User: Here are a target, a phage protein from bacteria, and a nanobody designed against it.

Target: MSVESNTMIEELGDKGHWLRKFRKAKNLNTLQLMVSNAIDKYHKTPAIAAAIYLAECQREREMEQGRYLDR

Starting nanobody: QVQLVETGGGLVQPGGSLRLSCTASGFTSSNHYMHWVRQAPGKGLEWLSGIRSRTLYTFYADSVKGRFTISRDNAKNTLYLQMNSLQPDDTAVYFCAKGISATLISAMDYWGQGTQVTVSS

Computed backbone of the complex, before any changes:
């Protein structure tokens, strides 16, 4: 694997990477579809799965409050 | 129709343990989360823990992390909550719930009737 592939793996373990993707979701159903697709692909990698679920949890709070949250 | 029934509540002394069960019927096999939520006397609903139906990935509120363990037996359509090191502040009615949200109580659309847990000496 190239250095670009290793950099991609490090990005996938970052909550911010997934949060930026999930901020494109307009409602909980769309968010759940995006989370399901991501988890189907990466659930075997614990660090990536954790980042996905942390981003999902933050995006759900953002949707409830009607604004983006810093942390 | 989805129906959720909790069992396993009761009286326990401080430091004790209980295991709650939630038997589901009418379930579809879609992606969803199952949850435990409690309501202490005179208080609002408090989300405790959730589990994703297919991957069994688990989530915990900080208040119960390390003491409570959520699990699910897909063959029996049964959700569990193992509660250890119980304290008087854990006294509440405990509900299981189902929805598409990992954490938002407002997005939980199916609820059981609840089971009472009382922690008292």
């Amino acid at each position: 694997m190239s250095v670009e592939s290793n950099t991609m793996i490090e990005e996938l373990g970052d909550k911010g990477h997934w949060l930026r993707k999930f901020r494109k979701a307009k409602n909980l159903n769309t968010l759940q579809l995006m989370v399901s697709n991501a988890i189907d692909k990466y659930h075997k990698t614990p660090a990536i799965a954790a980042a996905i679920y942390l981003a999902e949890c933050q995006r759900e709070r953002e949707m409830e409050q009607g604004r983006y949250l810093d942390r | 129709q989805v129906q959720l029934v909790e069992t396993g509540g009761g009286l326990v002394q401080p430091g004790g343990s209980l295991r709650l069960s939630c038997t589901a019927s009418g379930f579809t096999s879609s992606n969803h989360y199952m949850h435990w939520v409690r309501q202490a006397p005179g208080k609002g609903l408090e989300w405790l823990s959730g589990i994703r139906s297919r991957t069994l990935y688990t989530f915990y509120a900080d208040s119960v992390k390390g003491r409570f363990t959520i699990s699910r037996d897909n063959a029996k359509n049964t959700l569990y909550l193992q509660m250890n090191s119980l304290q008087p502040d854990d006294t509440a009615v405990y509900f299981c719930a189902k929805g598409i949200s990992a954490t938002l109580i407002s997005a939980m659309d199916y609820w059981g009737q609840g089971t009472q847990v009382t922690v008292s000496s």

How does the nanobody sit on the target?

Expert: The structures here are computed models, and every statement about binding is a prediction drawn from them, not a measurement. Residues are numbered sequentially along each chain, not by an antibody scheme.

All three binding loops meet a mostly helical surface. In CDR1, binder N31 hydrogen-bonds to target S36, while binder Y33 lies against target E56 and hydrogen-bonds to it. In CDR2, binder R52, T55, Y57 and F59 gather around target Y53, with R52 also reaching target S36 and F59 target C57. In CDR3, binder I100 rests on target L28 and N29. Binder S101, A102 and T103 hydrogen-bond to target E60, and binder L104 lies across target E60 and E64. This design is the current lead.

User: What does L104Y do in the binder's CDR3?

Expert: This mutant is predicted to bind worse. Leucine lies along target E60 and E64, whose side chains offer nonpolar carbons beneath their charged tips. With tyrosine, the nanobody cannot be placed reliably, so a poor fit of the larger ring is only a guess. L104 stays.

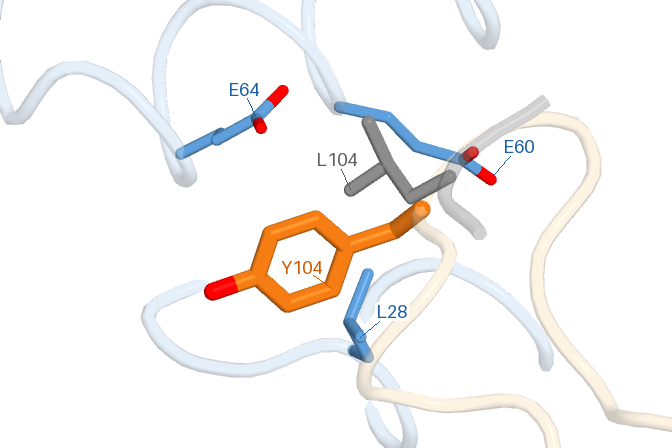
L104Y near target L28, E60 and E64, with the old side chain in gray, the new one in orange and target residues in blue. In every panel, a dashed line is a polar contact in that particular model; a bond that most other predictions lack is treated as absent in the text.

User: What about R54Y in CDR2?

Expert: It is predicted to be tolerated, with little change in binding. Neither residue keeps a lasting contact with the target in this design, which may explain why trading a charge for a ring matters so little. The current lead keeps R54.

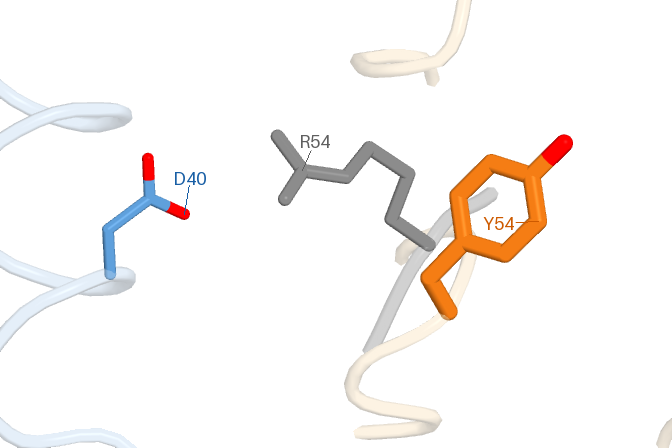
R54Y, shown with target D40.

User: And L104K in CDR3?

Expert: Lysine is expected to reduce affinity and is not kept. A positive charge looks attractive where leucine touches target E60 and E64, but the mutant has no dependable pose to show a salt bridge. Together with L104Y, this suggests that a compact nonpolar side chain suits the spot, despite the acidic neighbors.

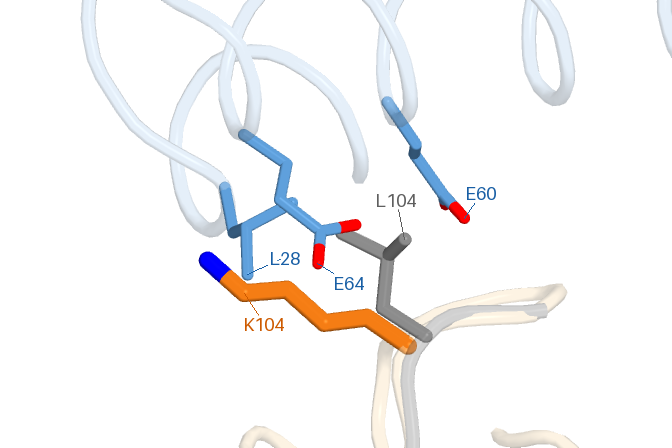
L104K beside target L28, E60 and E64.

User: How does Y33V in CDR1 fare?

Expert: The mutation is predicted to be damaging. Tyrosine gives target E56 both a ring to lean on and a hydrogen bond, and valine's short side chain can supply neither. That is a plausible cause, though the mutant's placement is uncertain. Y33 remains.

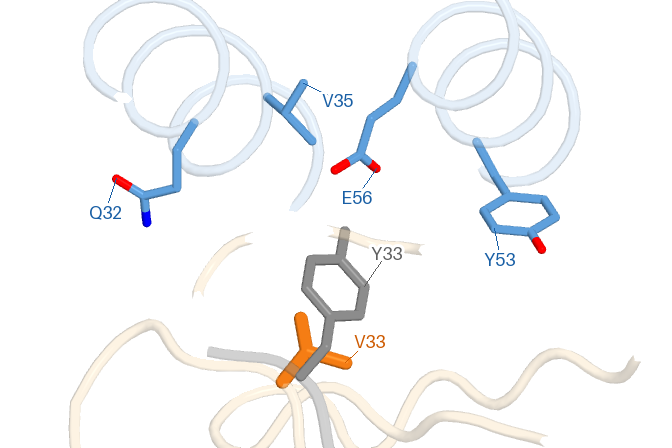
Y33V among target Q32, V35, Y53 and E56.

User: What happens with A102H in CDR3?

Expert: It is predicted to bind worse, so alanine stays. Histidine preserves the backbone hydrogen bond to target E60 and adds contact with target Y53 and E56. However, binder F59 and T103 both come away from target C57, and T103 loses its side-chain hydrogen bond to target E60. The extra bulk seems to gain contacts at its neighbors' expense.

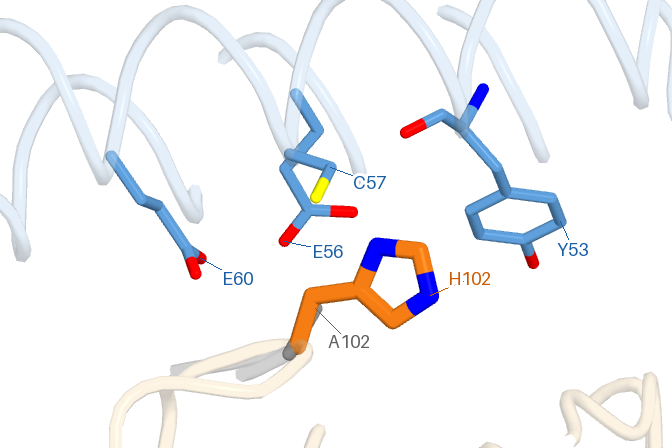
A102H with target Y53, E56, C57 and E60.

User: And S101F, next door?

Expert: Affinity is expected to fall. Serine hydrogen-bonds to target E60, whereas phenylalanine has no hydroxyl and needs much more room. Crowding is a reasonable inference, but there is no trustworthy model of the bound mutant to confirm it. The mutation is dropped.

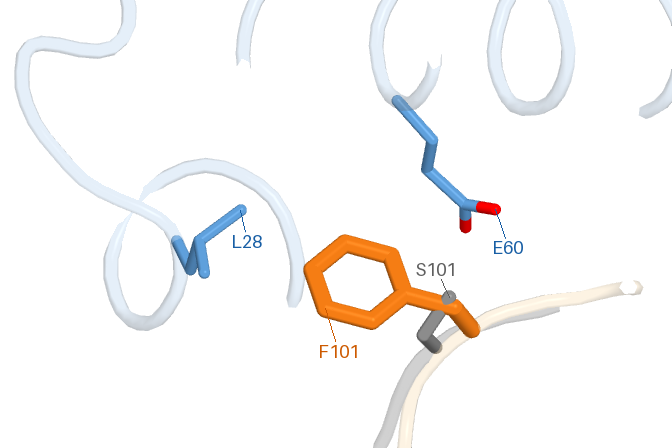
S101F near target L28 and E60.

User: What does S30N do in CDR1?

Expert: Predicted binding is about the same. Neither serine nor asparagine engages the target consistently. Binder T55 picks up a contact with target H43, to no evident benefit, and the current lead keeps S30.

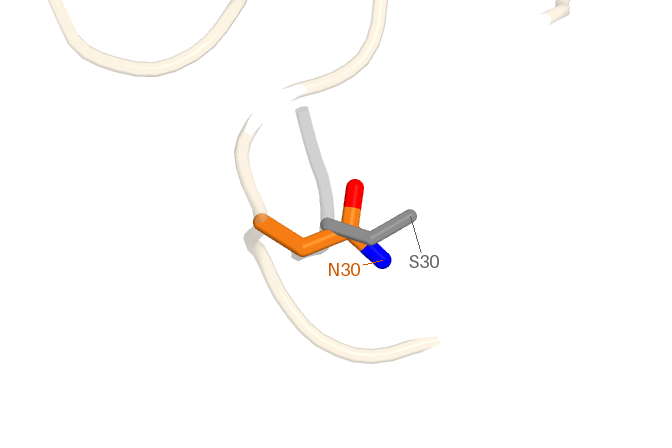
S30N, with no target residue close enough to be drawn.

User: How about S101A in CDR3?

Expert: This mutant is predicted to bind better and becomes the current lead. Alanine rests against target E60 where serine makes a hydrogen bond. Elsewhere, binder S106 gains a hydrogen bond to target E64, while binder T103 gives up its contact with target C57 and its side-chain bond to target E60. A small nonpolar residue may let the loop settle more favorably, even at the cost of some hydrogen bonds.

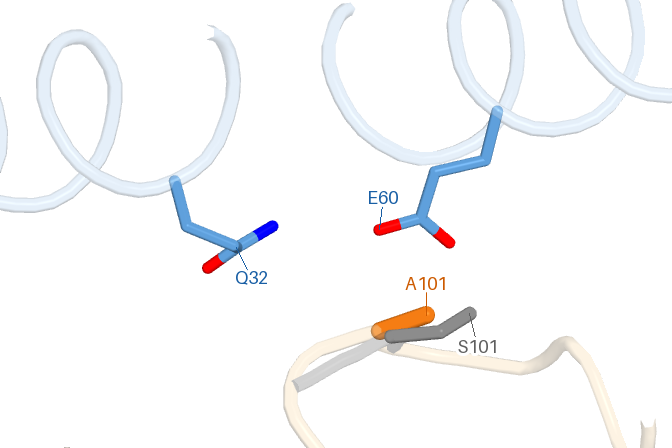
S101A alongside target Q32 and E60.

User: On that background, what does Y57P do in CDR2?

Expert: It is predicted to be severely damaging. In the current lead, the tyrosine lies against target A50 and Y53, while proline makes no sustained contact. Besides removing the ring, proline restricts the backbone and may distort this part of CDR2. Binder Y57 is retained.

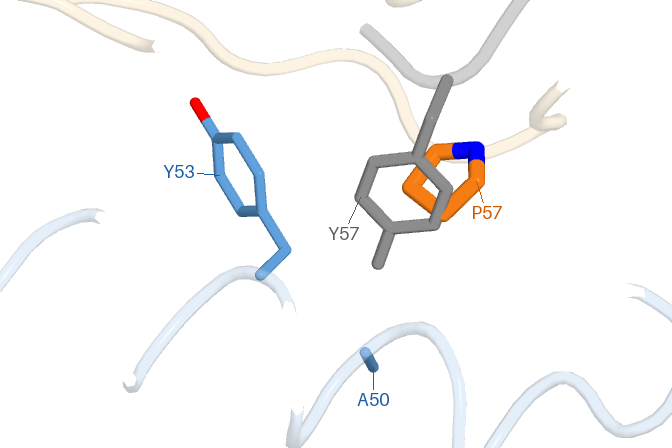
Y57P with target A50 and Y53.

User: And S53I, also in the binder's CDR2?

Expert: Isoleucine is expected to enhance affinity, and it joins S101A in the current lead. Neither the old nor the new residue stays in touch with the target, so contacts do not explain the gain. An effect on the loop's own shape is possible.

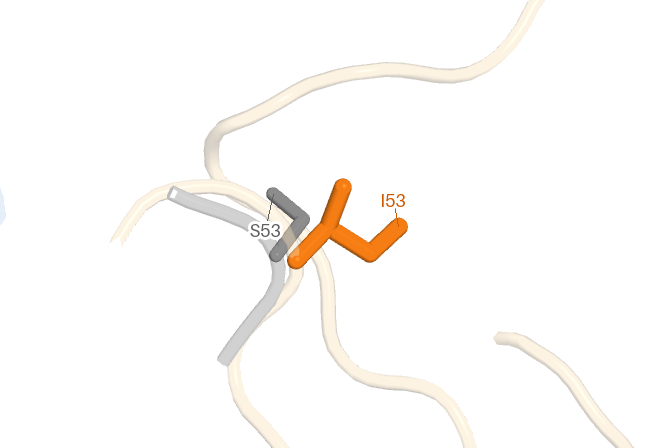
S53I, with no target residue near enough to appear.

User: What comes of Y57F in the same loop?

Expert: The mutant is predicted to bind worse. Phenylalanine still meets target Y53 and also touches target A50, and binder T55 gains contact with target H43, so the contacts reveal no obvious loss. Tyrosine's hydroxyl may contribute in a way they do not capture. Tyrosine stays.

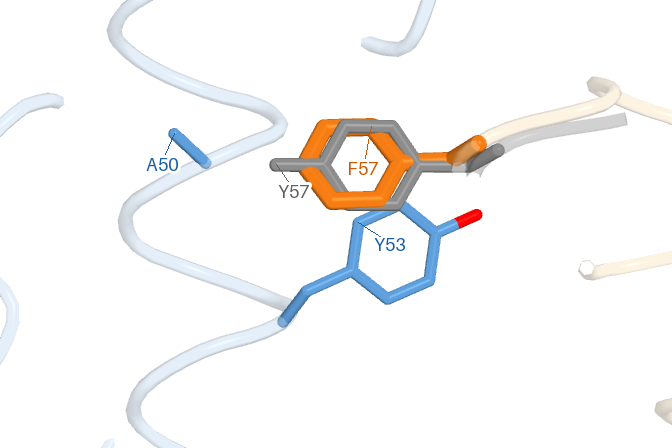
Y57F next to target A50 and Y53.

User: What about H32P in CDR1?

Expert: It is predicted to be advantageous and is carried into the current lead. Histidine has no persistent target partner, whereas proline sits against target Q32. A salt bridge that binder R54 makes with target D40 in the preceding lead disappears. The new contact, perhaps helped by a stiffer loop, appears to outweigh that loss.

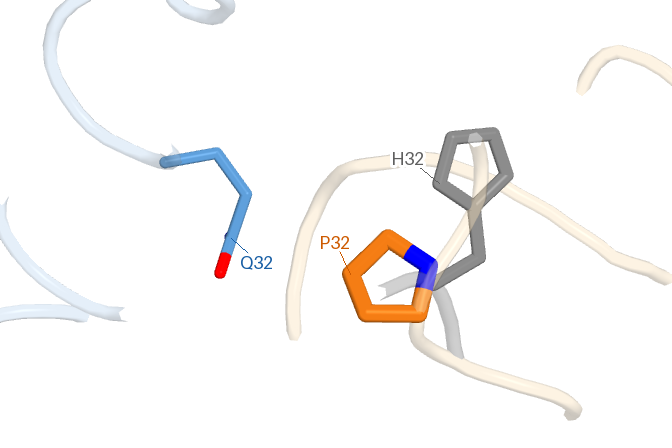
H32P beside target Q32.

User: What if that position then changes by P32E?

Expert: That is expected to reduce affinity. Glutamate loses proline's contact with target Q32, although the salt bridge between binder R54 and target D40 returns. The bridge again seems to be worth less than what proline provides, and P32 stays.

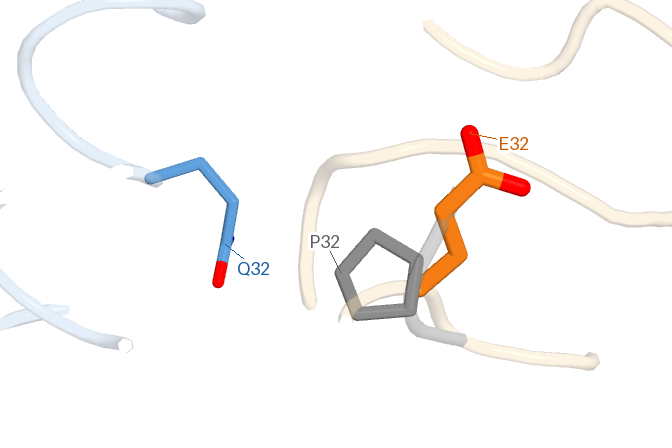
P32E, shown with target Q32.

User: And P32L?

Expert: Leucine is also predicted to bind worse than proline and is set aside. It fails to hold the contact with target Q32, so nonpolar character alone seems insufficient. Proline's advantage over histidine, glutamate and leucine may lie in its compact ring or its constraint on the backbone.

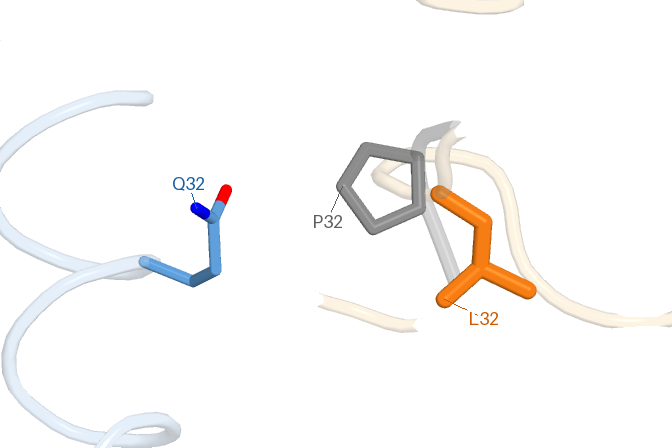
P32L near target Q32.

User: How does A101N in CDR3 fare?

Expert: It is expected to reduce affinity sharply, so A101 remains. Asparagine touches target E60 as alanine does, leaving the size of the drop unexplained by contacts. With alanine favored over serine, and both phenylalanine and asparagine disfavored, the likeliest reading is a tight space best filled by a small nonpolar group.

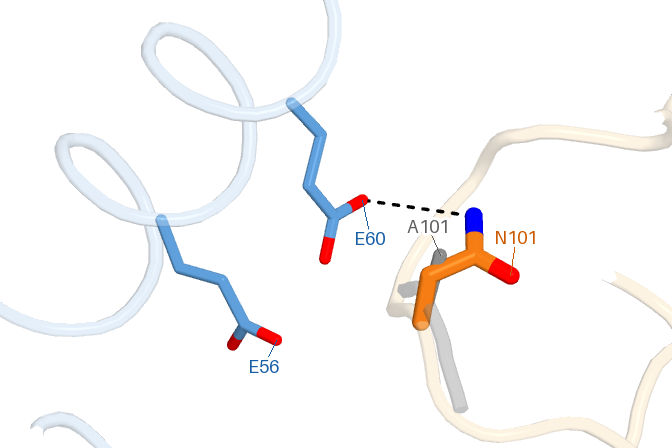
A101N with target E56 and E60.

User: What does Y57L do in CDR2?

Expert: This mutation is predicted to be damaging and is not adopted. Leucine meets target I39 and H43 instead of target Y53. Binder R52 loses its contact with target Y53, binder T55 its hydrogen bond to that residue, and binder F59 its contact with target C57. In exchange, binder R54 pairs with target D40, and binder A102 touches target Y53 and E56. Those gains apparently cannot offset the loosened CDR2 cluster, which tyrosine seems to suit better than proline, phenylalanine or leucine.

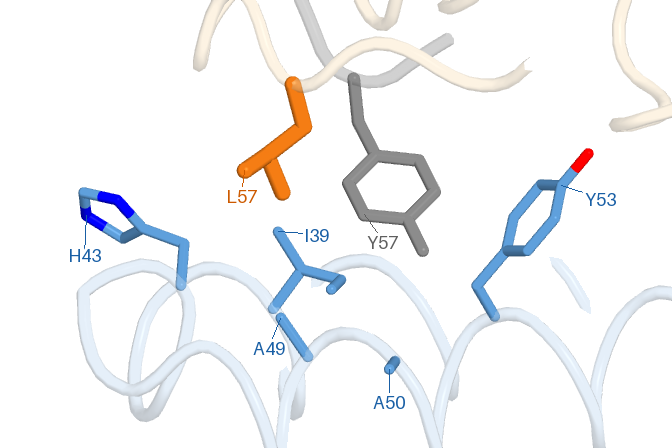
Y57L among target I39, H43, A49, A50 and Y53.

User: What about Y33D in CDR1?

Expert: The mutant is predicted to bind far worse, and Y33 is kept. Aspartate removes the ring and hydroxyl that engage target E56 and would put a negative charge near that glutamate. Repulsion could explain why this change looks harsher than Y33V, though the mutant's pose is too uncertain to tell.

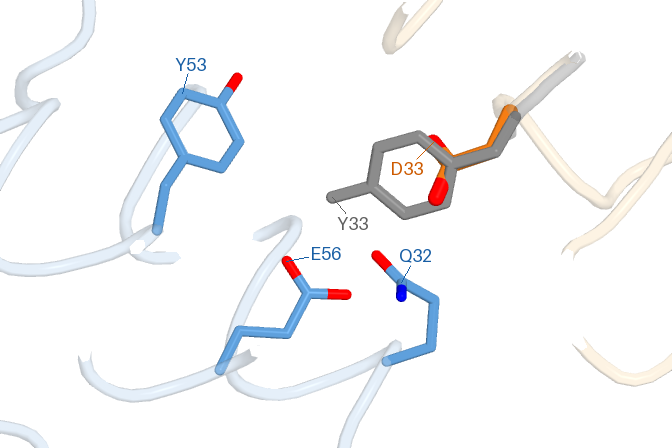
Y33D laid onto the earlier design's pose, with target Q32, Y53 and E56.

User: And I100R in CDR3?

Expert: A large loss of affinity is expected. Isoleucine nestles against target L28, N29 and Q32, and its backbone hydrogen-bonds to that glutamine. Arginine keeps only the backbone bond, suggesting that a long charged chain cannot replace the close fit of a branched nonpolar one. I100 stays.

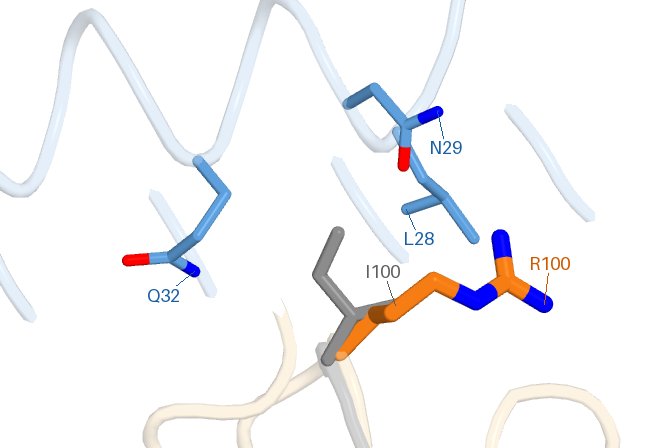
I100R near target L28, N29 and Q32.

User: Which design ranks highest overall?

Expert: The one carrying H32P, S53I and S101A. It is predicted to bind far better than the starting nanobody, and its interface is modeled with confidence.

Its sequence: QVQLVETGGGLVQPGGSLRLSCTASGFTSSNPYMHWVRQAPGKGLEWLSGIRIRTLYTFYADSVKGRFTISRDNAKNTLYLQMNSLQPDDTAVYFCAKGIAATLISAMDYWGQGTQVTVSS

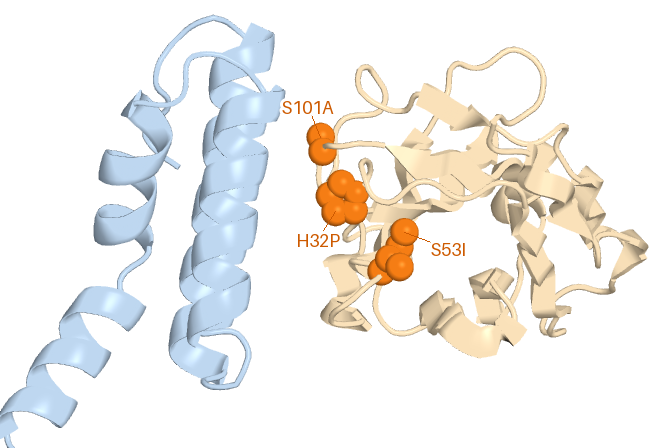
The whole final complex, with the target in pale blue, the binder in pale orange and the side chains changed by H32P, S53I and S101A as orange spheres.

User: So what does this target want from a binder?

Expert: The predictions favor close-fitting side chains on its helices, supported by hydrogen bonds. In CDR1, they favor proline at binder position 32 against target Q32, and tyrosine at binder position 33 against target E56. In CDR2, binder R52, T55, Y57 and F59 surround target Y53, and R52 also hydrogen-bonds to target Q32 and S36. Of that group only Y57 is varied, and tyrosine beats each alternative. Isoleucine is preferred to serine at binder position 53, for reasons the contacts leave open.

In CDR3, the predictions favor branched nonpolar residues at binder positions 100 and 104, and alanine at 101 and 102. The backbones of binder A102 and T103 hydrogen-bond to target E60, while binder S106 reaches target E64.

They disfavor extra bulk at binder positions 101 and 102, replacing the tyrosine at 33 or 57, especially with aspartate at 33 or proline at 57, and swapping the nonpolar side chains at 100 or 104 for a positive charge. Even beside the target's glutamates, a snug fit is predicted to serve better than an added opposite charge.